# Single substitutions in a minibinder directed at *Okeania* adenylate kinase

The target, adenylate kinase from *Okeania* sp. KiyG1 (possibly one domain of it), has the sequence: MEMKPIVLGFAGKIASGKSTLSKEISQHLGWQYISFGDYVCTVARSRNLEESREVLQNLGASLIDQGIEKFCQSVLAQVNWKPLQPLVIDGIRHVEVLKTLRRIISPLEFRLVFICIDEKFVMLV

The starting design, a 72-residue minibinder, has the sequence: QNPEDYKGDPDVHFEDLKEGAPPTTVTFQPDKDNFLQLVASLKDGIMTVDLNKLNGKEEKIATITLKFKKIQ

Here is the predicted structure of the unmutated complex.
Amino acid sequence: MEMKPIVLGFAGKIASGKSTLSKEISQHLGWQYISFGDYVCTVARSRNLEESREVLQNLGASLIDQGIEKFCQSVLAQVNWKPLQPLVIDGIRHVEVLKTLRRIISPLEFRLVFICIDEKFVMLV
Amino acid sequence: QNPEDYKGDPDVHFEDLKEGAPPTTVTFQPDKDNFLQLVASLKDGIMTVDLNKLNGKEEKIATITLKFKKIQ
Repeated sequence: MEMKPIVLGFAGKIASGKSTLSKEISQHLGWQYISFGDYVCTVARSRNLEESREVLQNLGASLIDQGIEKFCQSVLAQVNWKPLQPLVIDGIRHVEVLKTLRRIISPLEFRLVFICIDEKFVMLV
Repeated sequence: QNPEDYKGDPDVHFEDLKEGAPPTTVTFQPDKDNFLQLVASLKDGIMTVDLNKLNGKEEKIATITLKFKKIQ
């Protein structure tokens, strides 16, 4: 049996306020889902910070600067991820994060998919 | 994030969705008996994403279709 983490990333805003394409995919597959964005939001709330785009971007950058491996491990710990279990990982915004994740999950296979979309979209029901 | 930042990374698949272009397909094999296929396209301001499950012979056995409409 060969189980591999799959990382799905989408450029642009695919859904507003409730779910993203990657979350919908994880729900249909029954795979675990983690989001770097959700984690940063959680940290912001725990520190009583505003959850504006600027604040969250600055917080994310700060968490990376304080220790990129610790940051990545903390995000993975949110779902108590066990090696050899499939994942959907959302919200990878820095190539350094991608490189760090690849090291942490080695030798498991890691795939990132970008679909480049310049416009905002809302999911149709 | 800018797709250019990831250029040359063997683990990254770039899918450049443009209005009217052919659909983009990415296929994964999460285990020996199953393939997972993502098919994405953009037409008339509607992004369509098909998530296909294929058996070990790559025959489609299930499909979920998600549609997204362009906004401002």

The site combines a hydrophobic surface, including target L21, I25, L29 and F121, with exposed backbone at target L112–C116 and K120–L124, which pairs with binder strands 1 and 5. Target R102, R111 and K120 supply positive charge. All structures and outcomes below are computed, and remain unverified by experiment. Each variant is made from, and compared with, the best design so far, termed the reference; initially this is the starting design.

## 1. Q72R

Modeling suggests that, upon Q72R, the binder retains its affinity for the target. The C-terminal glutamine only grazes target K120, and arginine finds no lasting partner, so this position appears to contribute little with either residue. The substitution is not retained.

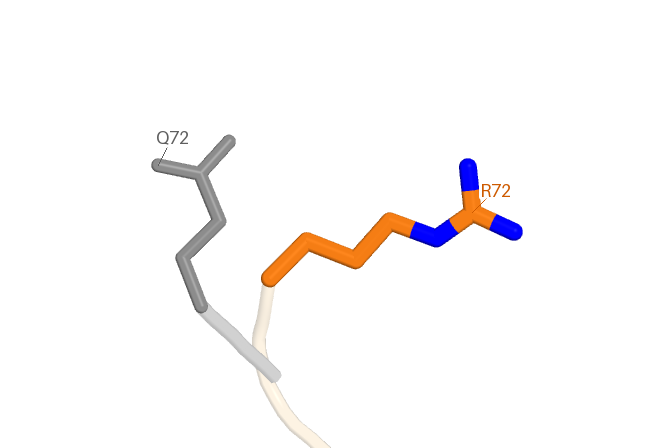
Q72R, with the old side chain in gray and the new in orange; target residues, blue in the close-ups, are too distant to be drawn here. These views use one predicted model apiece and draw its polar contacts as dashes; a bond that most other predictions lack is treated as absent in the text.

## 2. Y6E

The model returns essentially unaltered binding for Y6E. In the N-terminal loop, tyrosine lies against target V95, L98, L112 and F114, whereas glutamate keeps only V95. New contacts nearby, including binder E4 against target F114 and a backbone hydrogen bond from binder Q1 to target V95, may offset the lost aromatic packing. The reference stands.

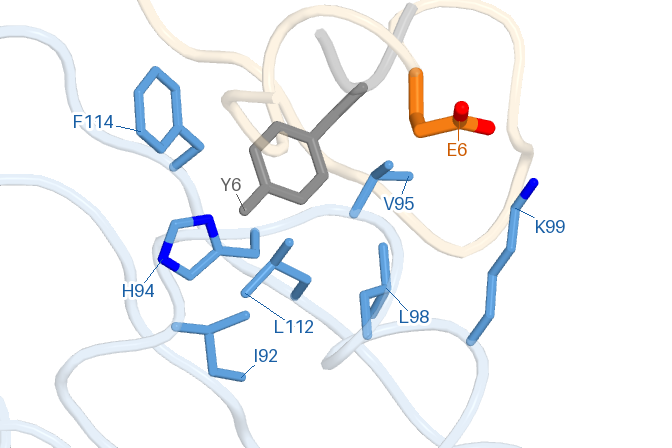
Y6E beside target V95, L98, L112 and F114.

## 3. M47S

Relative to the reference, M47S is likely detrimental to binding. Methionine reaches from strand 4 to target I14, I117 and F121. A short, polar serine would probably leave this hydrophobic patch poorly filled, although the variant cannot be placed on the target reliably enough to confirm this. M47 is kept.

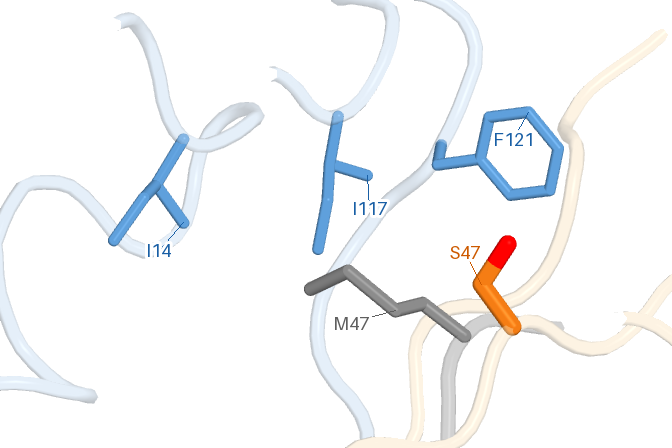
M47S with target I14, I117 and F121.

## 4. F68L

Following F68L, predicted binding is about the same. Leucine preserves the packing of this strand 5 position against target L21, F121, V122 and M123, while binder L51 loses target I25. Hydrophobic bulk thus seems sufficient here without an aromatic ring. The reference is unchanged.

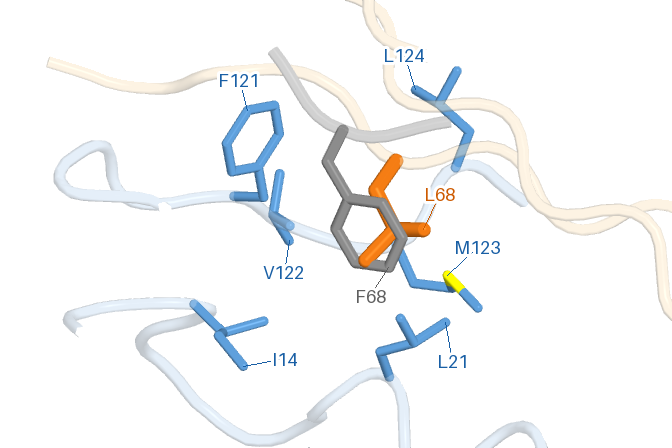
F68L among target L21, F121, V122 and M123.

## 5. D31N

D31N is expected to leave binding as it is. Removing the charge from this loop residue turns a glancing approach to target M3 into packing, while binder F28 loses target I6. These peripheral changes may cancel, or may simply matter little. The variant is set aside.

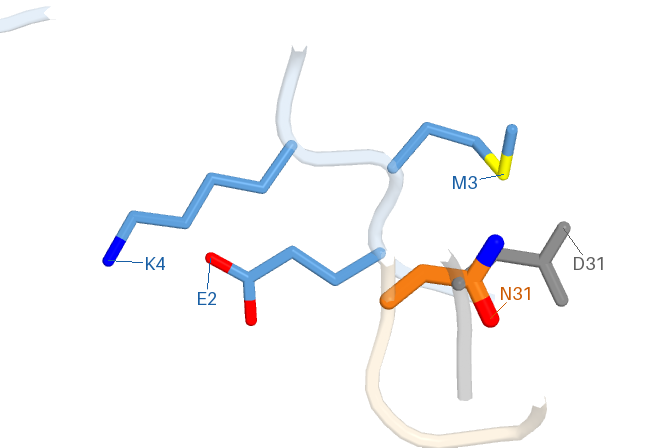
D31N near target E2, M3 and K4.

## 6. F28V

Modeling indicates that the binder keeps its affinity upon F28V. Phenylalanine on strand 2 covers target I6, L8, R111 and V113; the smaller valine reaches only I6 and R111. The extra reach of the ring is apparently dispensable, but removing it brings no advantage, and F28 remains.

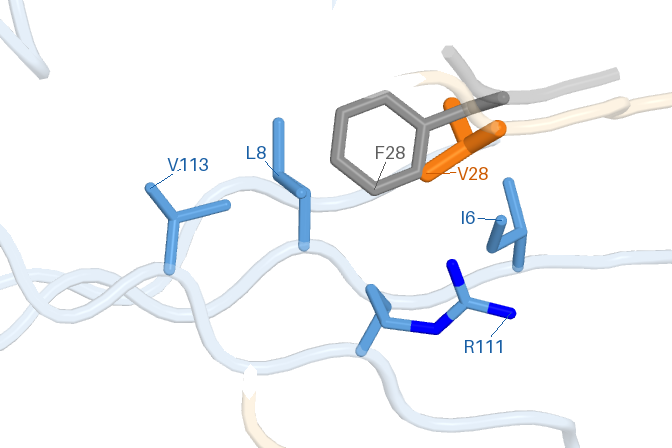
F28V with target I6, L8, R111 and V113.

## 7. V49L

For V49L, the model predicts impaired binding. Valine on strand 4 rests against helical target L21. Leucine is also hydrophobic, but it is longer and lacks the β-branching that favors strands, so crowding or a less stable sheet could be responsible. The variant's placement is too uncertain to distinguish these explanations, and valine is kept.

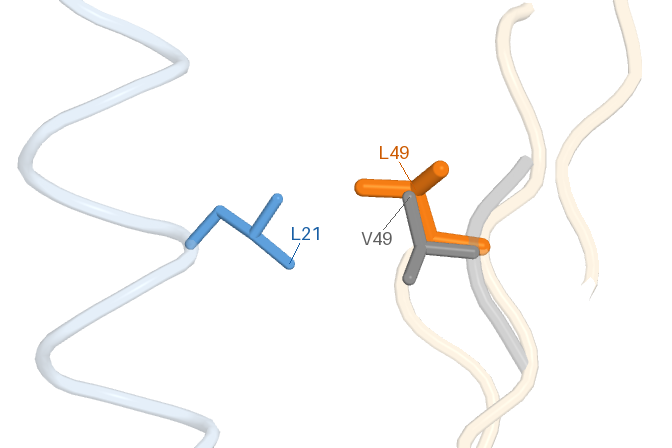
V49L opposite target L21.

## 8. L17E

L17E is likely to be unfavorable for binding relative to the reference. Leucine on strand 1 packs against target I117, whereas glutamate makes no persistent contact. Binder H13 and E15 also lose their backbone hydrogen bonds to target F114, although binder V12 gains one to target L112. A charge beside this hydrophobic surface plausibly disturbs the strand pairing. The substitution is discarded.

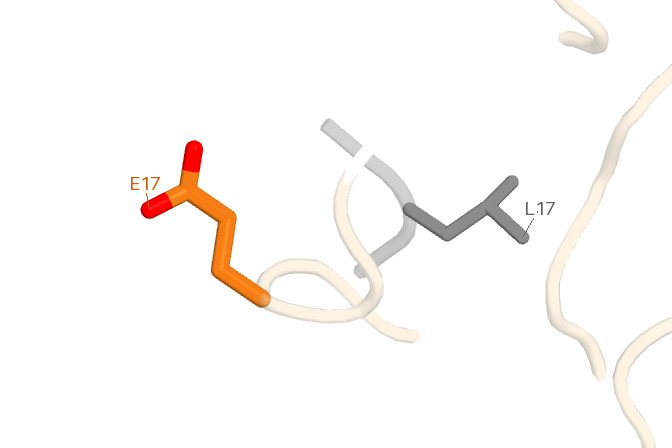
L17E, with the old binder superposed on the new pose and no target residue near enough to be drawn.

## 9. D9L

After D9L, computed binding is essentially unaltered. This loop position trades a salt bridge with target R102 for packing on target V95. Meanwhile, binder D11 loses its salt bridge to target R111, which accepts binder H13 as a hydrogen-bonding partner instead. D11 still pairs with R102, which may make the charge at position 9 expendable. The reference stands.

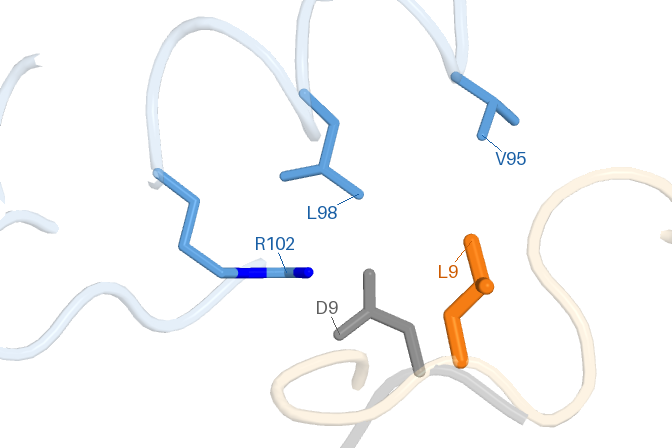
D9L with target V95, L98 and R102.

## 10. D5F

D5F is expected to make little difference to binding. Aspartate in the N-terminal loop scarcely reaches target V95, and phenylalanine packs against it. The ring suits valine chemically, but an isolated contact from a loop may bury too little surface to matter. It is not carried forward.

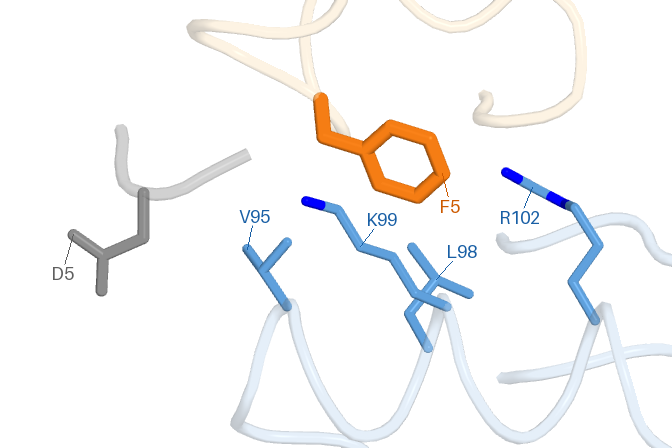
D5F near target V95, L98, K99 and R102, with the old binder superposed on the new pose.

## 11. K67S

According to the model, the binder holds its affinity upon K67S. Both residues pack against target L124 and form a backbone hydrogen bond with it, suggesting that this strand 5 position acts mainly through its main chain. Elsewhere, target R111 again exchanges binder D11 for H13. Lysine stays.

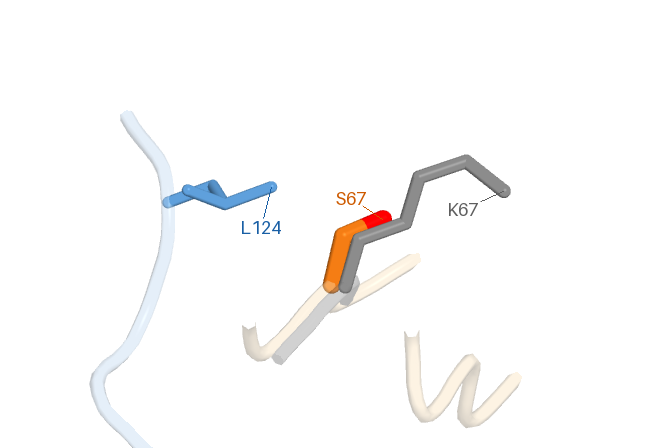
K67S alongside target L124.

## 12. V12Y

The prediction for V12Y is roughly unchanged binding. Valine on strand 1 packs against target L112, and tyrosine extends this to target F114. Since binder Y6 and F14 already cover F114, another ring may add little. The reference is unchanged.

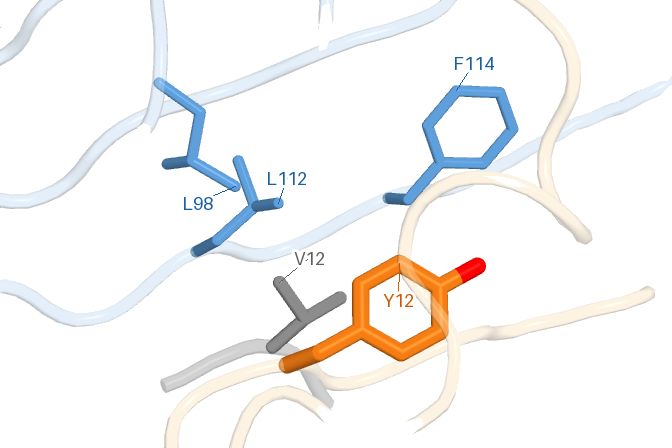
V12Y with target L98, L112 and F114.

## 13. I71K

Compared with the reference, I71K is likely neutral for binding. Just beyond strand 5, lysine keeps the backbone hydrogen bond to target K120 and the packing on target K120 and V122, but loses target F121. Its aliphatic stem presumably replaces much of the isoleucine surface. The substitution is not adopted.

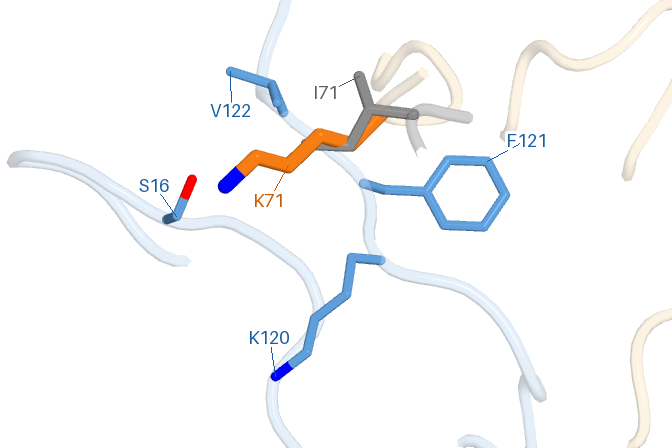
I71K beside target K120, F121 and V122.

## 14. I64G

Following I64G, modeled binding stays about level. Removing this strand 5 side chain nearly abolishes its contact with target H28. However, binder L51, L66 and F68 gain packing on target H28, I25 and E24, respectively, so the sheet may compensate by settling against the helix. I64 remains.

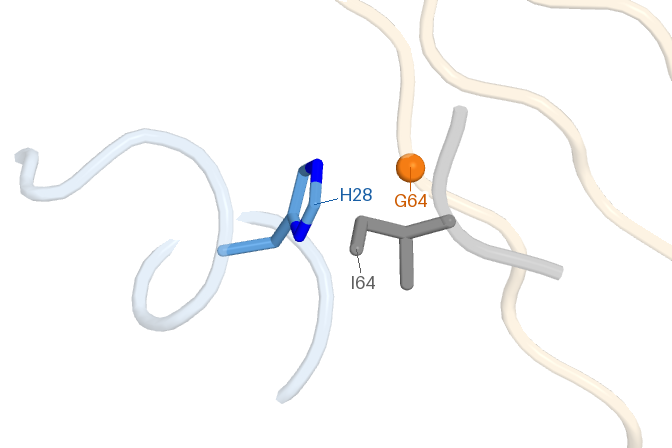
I64G opposite target H28.

## 15. K70E

K70E is expected to improve binding by a large margin. Lysine on strand 5 packs against target E119 and F121; glutamate keeps F121 and turns to target K120, packing against it and forming a salt bridge. Replacing a like charge near K120 with an opposite one plausibly anchors the end of the strand.

The wider interface also shifts, so the salt bridge may not be the whole explanation. Binder E19, K32 and L38 gain contacts with target F121, M3 and I25, respectively, while binder L17, M47 and L51 lose those with target I117, F121 and I25. This variant becomes the reference.

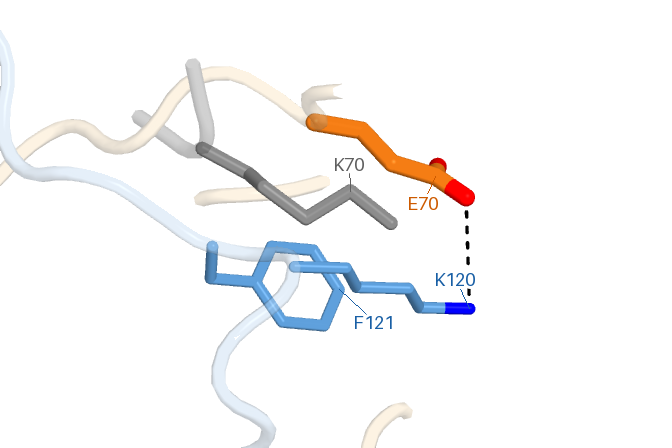
K70E with target K120 and F121, the old binder being superposed on the new pose.

## 16. Q29G

Modeling suggests that, upon Q29G, the binder gains affinity over the K70E reference. Glutamine in the loop after strand 2 only brushes target I6, whereas glycine forms a backbone hydrogen bond to target E109. Its conformational freedom may let the main chain approach this partner. Binder I61 also gains target H28, while binder Q1, E19 and K32 each give up some packing. The new reference carries both K70E and Q29G.

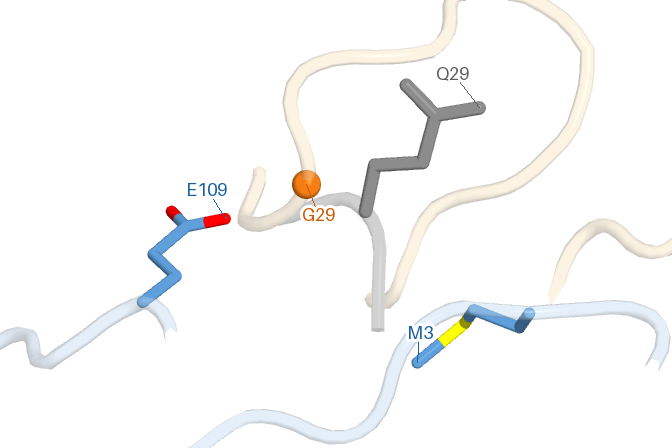
Q29G with target M3 and E109.

## 17. D16T

The model reports weaker binding for D16T. On strand 1, both residues make only marginal contact with target C116, so direct contacts do not explain the result. The effect may be indirect: binder E15 moves from target I115 to V113, and the backbone hydrogen bonds from binder T27 to target R111 and binder G29 to target E109 disappear. New packing of binder E19 and E70 on target F121 apparently does not compensate. D16 is kept.

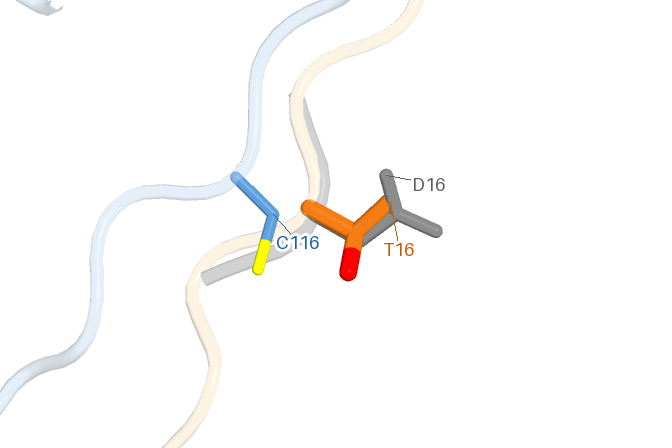
D16T near target C116.

## What the target favors in a binder

The best design carries K70E and Q29G. It is predicted to bind far better than the starting design, and its interface is modeled with confidence.

Its sequence is: QNPEDYKGDPDVHFEDLKEGAPPTTVTFGPDKDNFLQLVASLKDGIMTVDLNKLNGKEEKIATITLKFKEIQ

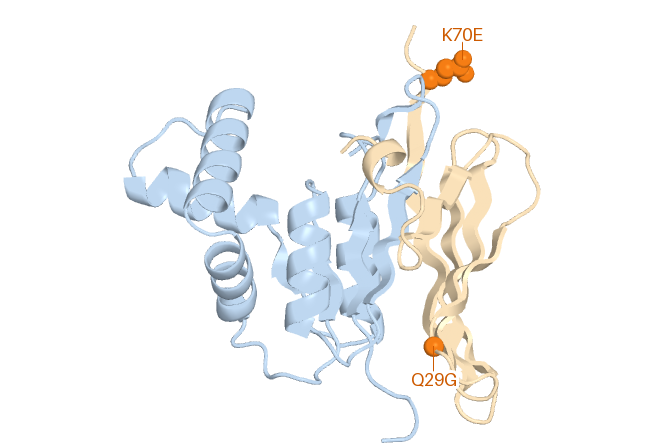
The final complex, with the target in pale blue, the binder in pale orange and the substituted positions as orange spheres.

The predictions favor a binder that pairs with both stretches of exposed target backbone: binder D11, H13, E15 and L17 along target L112–C116, and binder K67, K69 and I71 along target K120–L124. The preferred additions are glutamate at binder position 70, facing target K120, and glycine at position 29, whose backbone reaches target E109. Binder D9 and D11 complement target R102, although the former is replaceable.

Hydrophobic side chains carry much of the remaining interface. Binder position 49 prefers valine to leucine against target L21, while position 68 accepts phenylalanine or leucine against target F121–M123. Binder L36, L38, L42 and L51, which were not varied, cover target L29, W31, F10, I25, I117 and F121. Methionine at 47 and leucine at 17 outperform the polar replacements tried in the starting design, although their original packing does not persist in the final model.

The predictions therefore argue against serine at binder position 47, glutamate at 17, leucine at 49 and threonine at 16. Extra aromatic surface at 5 or 12 brings no expected benefit, and the smaller side chains tried at 6, 28, 64 and 67 are individually tolerated. For this target, the model rewards a well-placed charge pair and accessible backbone hydrogen bonds more than added bulk.